User: The target is a SnoaL-like domain-containing protein from Nocardia.

Target sequence: MTPSELRIQTLLDRAELTELATGIGNCLDARDFAGLADIYAADAELTLPGATCTGVTEIVEVARRNHEIFRQTQHFVTIAAIRPEPDTARVLANVLAALVTAEGGPQLVASRYELRAVRTGEGWRVHRHLITPVWSLPDS

Starting antibody Fv, numbered sequentially along each chain: VH: EVQLVQSGRGLVRPGGSLRLSCAASGFTIKHFAMSWVRQGPGMGLEWVSTISGFSGRTYYVDSVKGRFTISRDNSKDTLFLHMTSLRAEDTAVYYCAKDFNWLGIFSEIDSWGQGTLVTVSS VL: DIVMTQSPSTLSASVGDRVTITCRASQSISSFLAWYQQKPGKAPKLLMYKASSLETGVPSRFSGSGSGTEFTLTISSLQTDDFATYYCQKTGSVRGTFGPGTKVEIK

Backbone model:
């Protein structure tokens, strides 16, 4: 691959990895939990407080259970770093979720996403995802 | 594996004090709302108190306000209920309880401790 | 404050029977309702959440239905392990009010 072709591929990879990370929030906010199957690899692992989910089927079910109780959600996903390699990549994002219940809201939950993505024949997919909570407001 | 292991026991006279503890394992206690739920002899379940995740905002049923204090030690993943000015009507099995949802307080309890009997009598 | 009621308070049934337990809220709680099973001397165990969703590891003979103010828990074919007291609970907010319970006894 020429130096110019490598630079173009790197830009395309960064764009796709960005959309992969923001796509998680978009699926959650649209209540399109099944759409997470286009973001996560079939054998992906999600680690969140109190649980580790193995496989995309379990990830979809846990995402639905954790989010369906809110009337509205809005995930603000900001990419902090992307480290692409030929067939893998690491993505770090800061996520601020606004969460509205039937009782009121919004509540804010700030978390960090650590993603490990893999290149597949269908494009990039998240293979590992760690969610680490940082703070929340109001804490109710 | 999530586990809630309660310690403490209580036979205490009216007006007395007692502290219950609940050690959590398999999760980080500060990420979840934690509750105490009690059950009097032959009675149903009654919510007593909740402490929220992170900042530790506290909530109490009216009958225990000013007498009971819920707290936690995040470094030891341990929940407490400090009870003072105890009355005969506080006689119950006290359960610690974990909310399933780390995103807020929903009172949907996915894990329970084994219970601690507190008896308030002369 | 929301008042939760259950009926019947006690029922007697035989293995293989279909059992239905009703829970009623004094005002609408949408689908924010959980069901718990409690055996004598044991802590409660979560059976159902959001009125009709089965908790992991709970047998498929348990089912739930309802929304608003009326909810049911159904055991399609009662087993010996199912003789217990069942509680409904309003969820979705801090003050998680429980129903008074329904005791299922062997006939």
């Amino acid at each position: 691959m020429t130096p110019s072709e490598l630079r173009i591929q790197t830009l395309l990879d960064r764009a796709e990895l960005t959309e992969l990370a923001t796509g998680i929030g978009n699926c959650l906010d649209a209540r399109d939990f099944a759409g997470l199957a286009d973001i996560y690899a079939a054998d992906a692992e999600l680690t969140l407080p109190g649980a580790t989910c193995t496989g995309v089927t379990e990830i979809v079910e846990v995402a639905r259970r954790n989010h369906e109780i809110f009337r509205q959600t809005q995930h603000f996903v900001t990419i902090a770093a992307i480290r692409p390699e030929p067939d893998t990549a690491r993505v770090l994002a800061n996520v601020l979720a606004a969460l509205v219940t039937a009782e009121g809201g919004p509540q804010l939950v700030a978390s960090r996403y650590e993603l490990r993505a893999v290149r597949t024949g269908e494009g990039w997919r998240v293979h590992r995802h760690l969610i680490t909570p940082v703070w929340s407001l109001p804490d109710s | 594996e999530v586990q809630l292991v309660q310690s403490g026991r209580g036979l205490v006279r009216p007006g007395g004090s007692l502290r219950l503890s609940c050690a959590a394992s398999g999760f980080t206690i500060k990420h979840f709302a934690m509750s105490w739920v009690r059950q009097g002899p032959g009675m149903g379940l009654e919510w007593v108190s909740t402490i929220s995740g992170f900042s530790g905002r506290t909530y109490y049923v009216d009958s225990v306000k000013g007498r009971f204090t819920i707290s936690r030690d995040n470094s030891k993943d341990t929940l407490f209920l400090h009870m003072t000015s105890l009355r005969a009507e506080d006689t119950a099995v006290y359960y610690c309880a974990k909310d399933f949802n780390w995103l807020g307080i929903f009172s949907e309890i996915d894990s329970w401790g084994q219970g601690t009997l507190v008896t308030v009598s002369s | 404050d929301i008042v939760m009621t259950q009926s019947p308070s006690t029922l007697s049934a035989s293995v293989g029977d279909r059992v239905t337990i009703t829970c009623r809220a004094s005002q609408s709680i949408s689908s924010f309702l959980a069901w718990y099973q409690q055996k004598p001397g044991k802590a409660p165990k979560l059976l159902m959440y959001k009125a009709s969703s089965l908790e992991t590891g709970v047998p498929s003979r348990f089912s739930g239905s309802g929304s608003g103010t009326e909810f049911t828990l159904t055991i399609s074919s009662l087993q010996t392990d199912d003789f217990a007291t069942y509680y409904c609970q309003k969820t979705g907010s801090v003050r998680g009010t429980f129903g008074p319970g329904t005791k299922v006894e062997i006939k």

Model: All structures and outcomes here are computed predictions, with nothing measured in a lab.

User: Does the first trial, heavy-chain L103Y, tend to improve or spoil binding?

Model: It is predicted to spoil it, so the start remains the parent sequence. Leu103, in CDR-H3, rests against target His67, Phe70, Leu99 and Val109. Tyrosine keeps these contacts and gains hydrogen bonds to target His75 and Gln107, but heavy-chain Phe106 loses target Thr101. The larger ring may need an adjustment that this loop does not easily make.

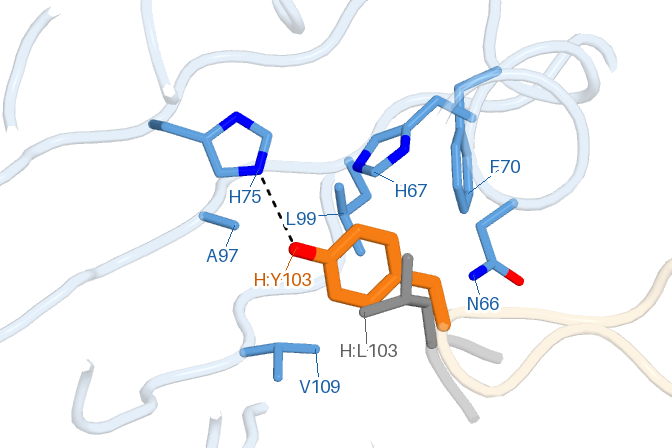
Heavy-chain L103Y near target His67, Phe70 and His75, with the old side chain gray, the new one orange and target residues blue. Dashes in these pictures mark polar contacts in a single prediction; only those that persist from model to model count as bonds in the text.

User: Estimate whether heavy-chain F54G with G56A improves, impairs or maintains binding.

Model: It likely impairs modelled binding. In CDR-H2, Phe54 covers target Pro133, Val134 and Trp135, whereas glycine only grazes target Ser140. Ala56 takes over from heavy-chain Ser55 in packing against target Asp139. Losing the ring is a plausible cost, though the mutations are not separated.

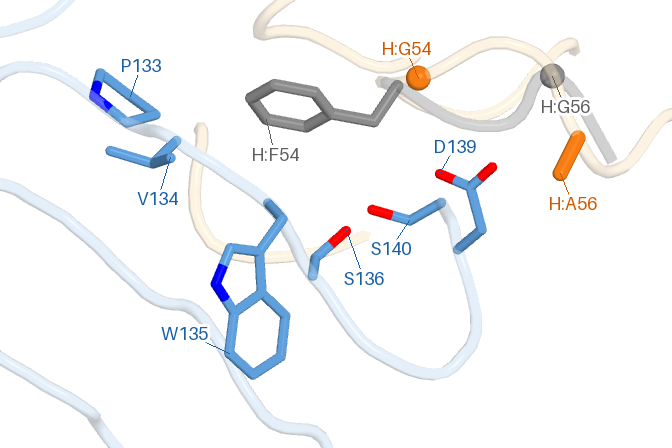
Heavy-chain F54G and G56A near target Pro133, Trp135 and Asp139.

User: Does heavy-chain L103P with light-chain K90R leave binding better or worse than the parent sequence?

Model: Worse, by prediction. Proline keeps target Phe70, Leu99 and Val109 but loses His67, and heavy-chain Trp102 leaves target Val109. Arg90, in CDR-L3, gives up a marginal touch on target Glu103. Proline may constrain the loop, and new hydrogen bonds to target Asn66 apparently do not compensate.

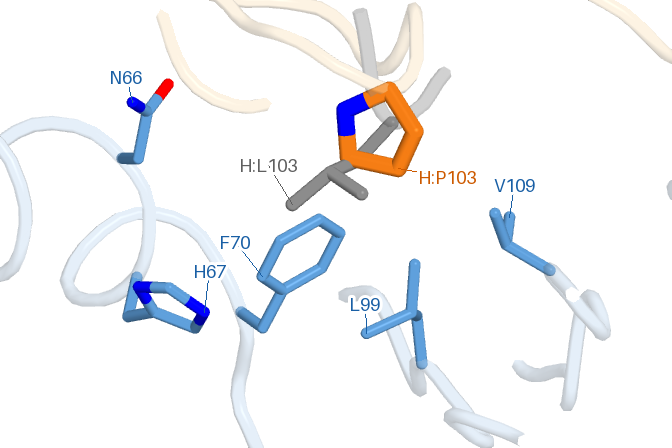
Heavy-chain L103P near target His67, Phe70 and Val109.

User: Compare heavy-chain N101Y with the parent sequence: which binds more tightly?

Model: Neither; their predictions look equivalent, and Asn101 stays. This CDR-H3 asparagine hydrogen-bonds to the backbone of target Asn66. Tyrosine bonds to the target backbone at Arg65 instead and lies against Asn66 and Ile69, apparently an even trade.

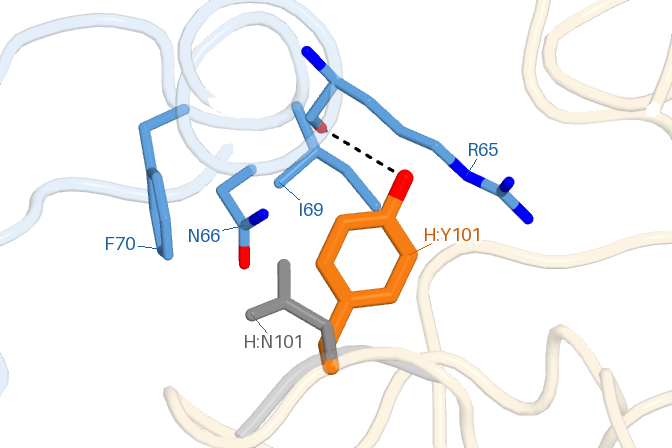
Heavy-chain N101Y near target Arg65, Asn66 and Ile69.

User: Does heavy-chain F100M with W102E tend to improve or spoil binding?

Model: It is predicted to spoil it badly. In the parent sequence, Phe100 leans on target Arg65, and Trp102 nestles among target Pro49, Val109, Ile131 and Pro133. The variant cannot be placed reliably, so its contacts are unknown. A charge in that nonpolar patch is probably costly, but both rings are lost together.

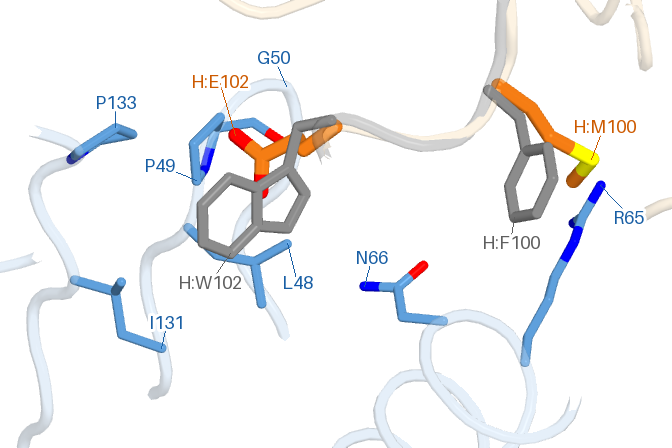
Heavy-chain F100M and W102E, overlaid on the parent sequence's pose, near target Pro49, Arg65 and Pro133.

User: Estimate the effect of heavy-chain L103F with G104K.

Model: They likely impair modelled binding severely. Phe103 trades target His67 for Asn66. Lys104 presses on target Thr101 and Gln107, where glycine makes little contact, and heavy-chain Phe106 loses target Phe70 and Thr101. Two larger neighbours may crowd the loop.

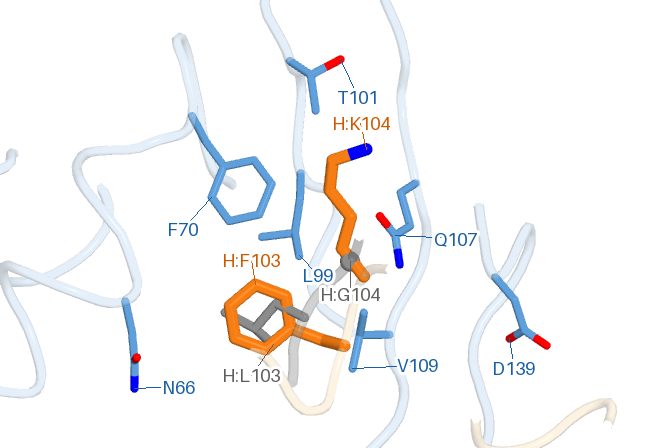
Heavy-chain L103F and G104K near target Phe70, Thr101 and Gln107.

User: Tell me whether heavy-chain H31Y leaves binding better or worse.

Model: Better, by prediction, and it joins the parent sequence. Both side chains at this CDR-H1 position touch target Pro49 and Pro133. Tyrosine may offer the proline rings a better stacking surface, but the contacts alone do not explain the gain.

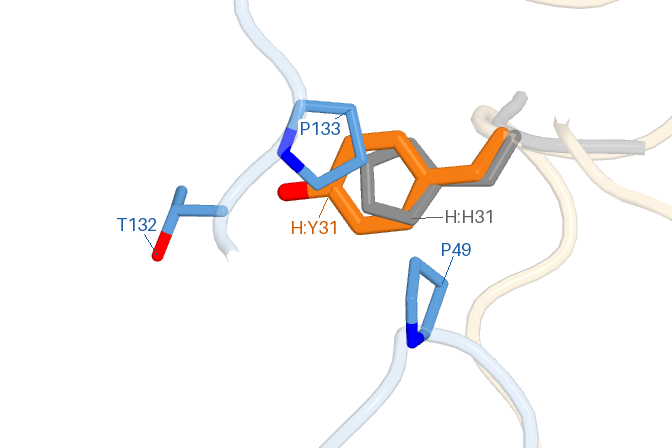
Heavy-chain H31Y near target Pro49 and Pro133.

User: Which binds more tightly, the parent sequence or a variant with heavy-chain F100Y, S107Y and E108G plus light-chain G92R?

Model: The parent sequence, by a wide predicted margin. Gly108 loses glutamate's salt bridge to target Arg65, and Tyr100 hydrogen-bonds to that arginine instead of packing against it. Heavy-chain Asn101 also loses its bond to target Asn66. Tyr107 reaches target Ile69 and Arg92 reaches target Glu103, but the losses probably outweigh these additions.

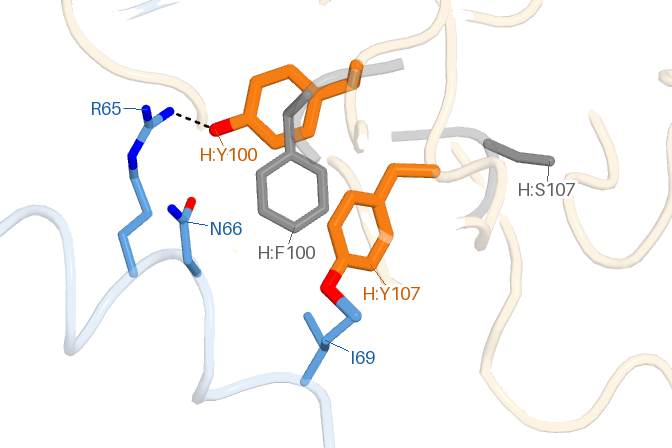
Heavy-chain F100Y and S107Y near target Arg65, Asn66 and Ile69.

User: Does heavy-chain Y31W with F106H tend to improve or spoil binding?

Model: It is expected to spoil it greatly. Trp31 still meets target Pro49 and Pro133. In CDR-H3, Phe106 covers target Ile69 and Phe70, while the more polar histidine only brushes Ile69. That points to position 106, without clearing Trp31.

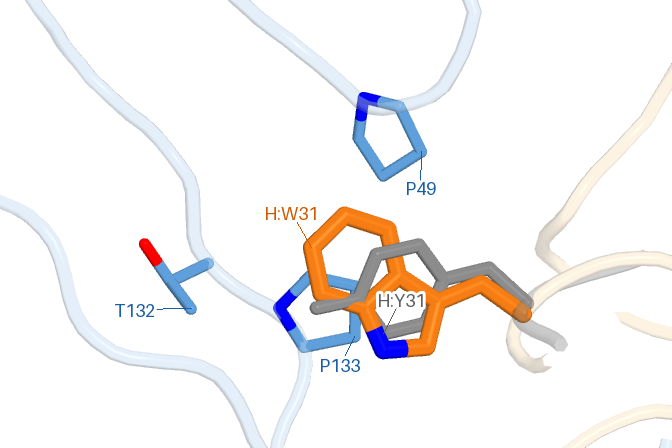
Heavy-chain Y31W near target Pro49 and Pro133.

User: Estimate the effect of heavy-chain S52T, F54H and F106L with light-chain Y49R.

Model: They likely impair computed binding. Thr52 loses target Asp139, His54 retains only target Pro133, and Leu106 leaves target Ile69 and Phe70. In the light-chain framework, Arg49 forms salt bridges with target Glu61 and Glu68, but puts a like charge against target Arg65, tyrosine's former partner. Lost packing and repulsion may both contribute.

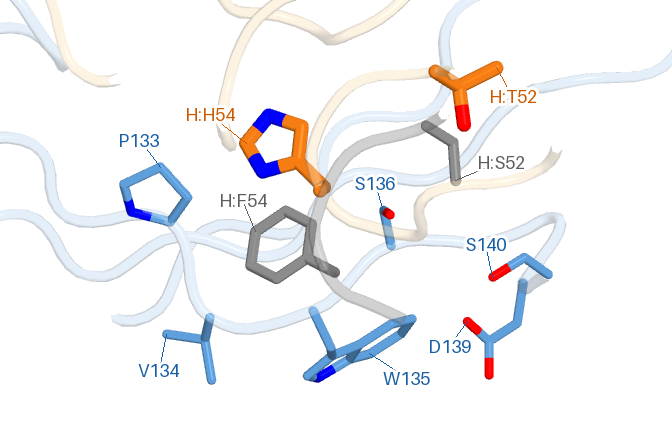
Heavy-chain S52T and F54H near target Pro133, Trp135 and Asp139.

User: Is binding better or worse with heavy-chain S55T, G104R and I105P plus light-chain G92K?

Model: Worse, by prediction. Thr55 adds to serine's hydrogen bonding with target Asp139, Arg104 reaches target Ile69 and Phe70, Pro105 touches target Asp139 as well as Ser140, and Lys92 meets target Glu103. These gains do not explain the decline; replacing glycine and adding proline may strain CDR-H3.

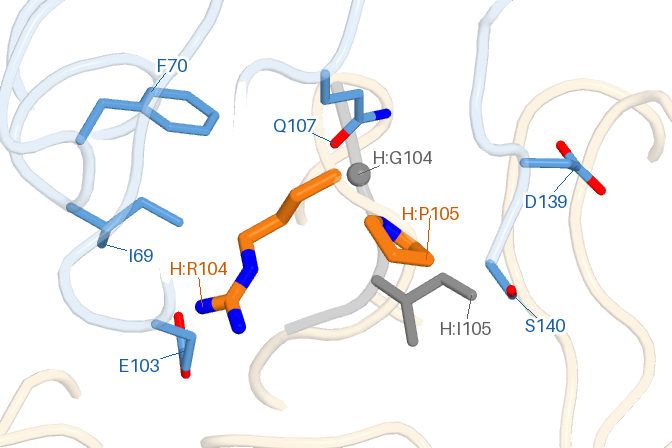
Heavy-chain G104R and I105P near target Ile69, Phe70 and Ser140.

User: Compare heavy-chain S52K plus light-chain S53H with the parent sequence: which binds more tightly?

Model: The parent sequence is predicted to. Lys52 exchanges serine's contact with target Asp139 for a hydrogen bond to target Gln107, forming no salt bridge. His53, in CDR-L2, skims target Glu68, where serine has no lasting contact. The contacts offer no clear cause.

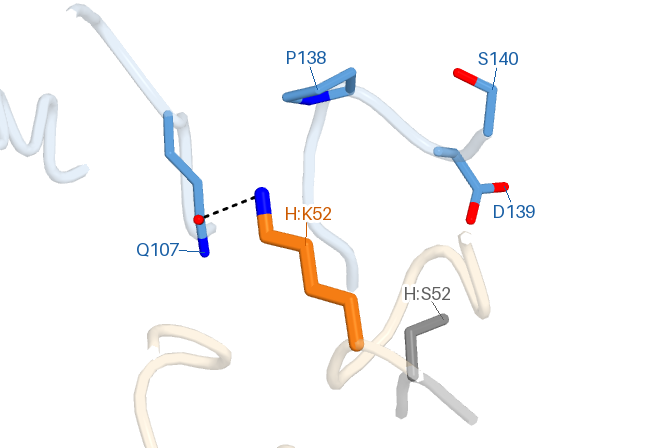
Heavy-chain S52K near target Gln107 and Asp139.

User: Does light-chain S30G with F32Y tend to improve or spoil binding?

Model: It is predicted to improve it, and both CDR-L1 mutations enter the parent sequence. Tyr32 keeps phenylalanine's packing against target Ile69 and Ala102 and adds hydrogen bonds to their backbones. Position 30 stays off the target, so the hydroxyl is the likelier cause, though it is not isolated.

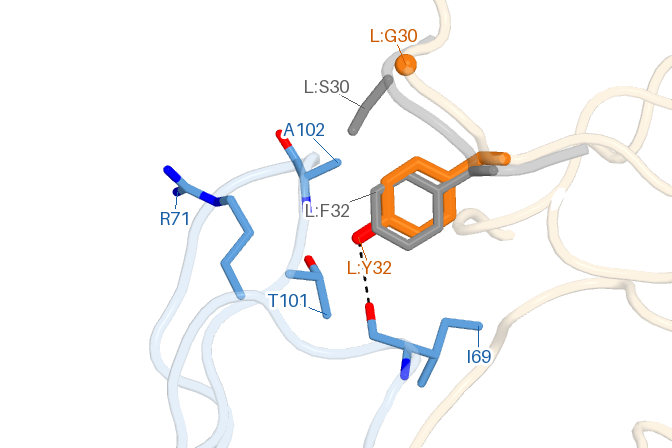
Light-chain S30G and F32Y near target Ile69 and Ala102.

User: Estimate the effect of heavy-chain L103Y on this parent sequence.

Model: It likely impairs modelled binding severely. Tyrosine keeps target Phe70, Leu99 and Val109 but loses leucine's contact with target His67 and its backbone hydrogen bond to target Gln107. Heavy-chain Asn101 also lets go of target Asn66, suggesting that this loop accommodates the ring poorly.

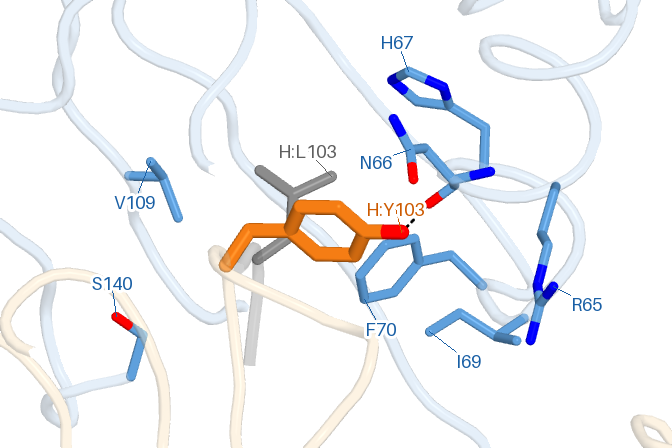
Heavy-chain L103Y near target Asn66, His67 and Phe70.

User: Is binding better or worse with heavy-chain D99G, L103Y and S107T plus light-chain S93L?

Model: Better, by prediction, and all four are kept. Tyr103 preserves leucine's contacts and adds a hydrogen bond to target His67. In CDR-L3, Leu93 rests on target Thr101 and Glu103, whereas serine only grazes the latter. The pose shifts: heavy-chain Lys30 forms a salt bridge with target Asp139, and heavy-chain Phe54 leaves target Val134 and Trp135 for Val109 and Ser140.

Heavy-chain positions 99 and 107 have no stable target contact before or after, but may help the loop accept tyrosine. No single mutation can take the credit.

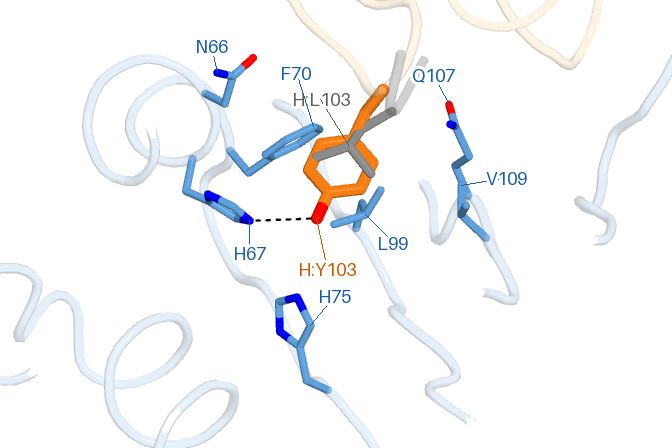
Heavy-chain L103Y near target His67, Phe70 and Gln107.

User: Which design is best overall?

Model: The one carrying heavy-chain H31Y, D99G, L103Y and S107T with light-chain S30G, F32Y and S93L. Its interface is confidently modelled, and it is predicted to bind far better than the start.

Final sequence: VH: EVQLVQSGRGLVRPGGSLRLSCAASGFTIKYFAMSWVRQGPGMGLEWVSTISGFSGRTYYVDSVKGRFTISRDNSKDTLFLHMTSLRAEDTAVYYCAKGFNWYGIFTEIDSWGQGTLVTVSS VL: DIVMTQSPSTLSASVGDRVTITCRASQSIGSYLAWYQQKPGKAPKLLMYKASSLETGVPSRFSGSGSGTEFTLTISSLQTDDFATYYCQKTGLVRGTFGPGTKVEIK

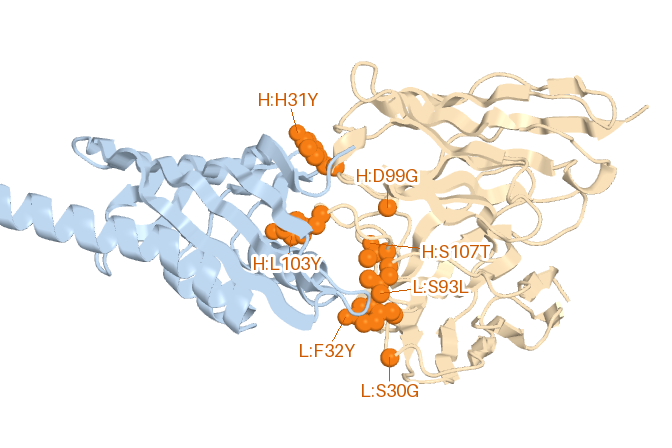
The final complex, with the target pale blue, the binder pale orange and side chains that differ from the start as orange spheres.

User: What does this target want from a binder?

Model: The predictions favor an interface built on nonpolar and aromatic heavy-chain residues. Trp102 ends up against target Leu46, Leu48 and Val62, and position 103 covers target His67, Phe70, Leu99 and Val109. Leucine suits that spot, and tyrosine is favored only with its accompanying mutations. Heavy-chain Tyr31 and Phe54 supply rings around target Pro133.

They also favor acidic partners for target Arg65, namely heavy-chain Glu108 and light-chain Glu55, with the rings of heavy-chain Phe100 and light-chain Tyr49 alongside. At light-chain position 32, tyrosine both packs against target Ile69 and bonds to the nearby backbone.

They disfavor, on evidence from combined mutations, a charge at heavy-chain 102, proline or phenylalanine at 103, long basic residues at 104, and smaller or more polar replacements for Phe54 and Phe106. Extra contacts alone do not ensure better predicted binding.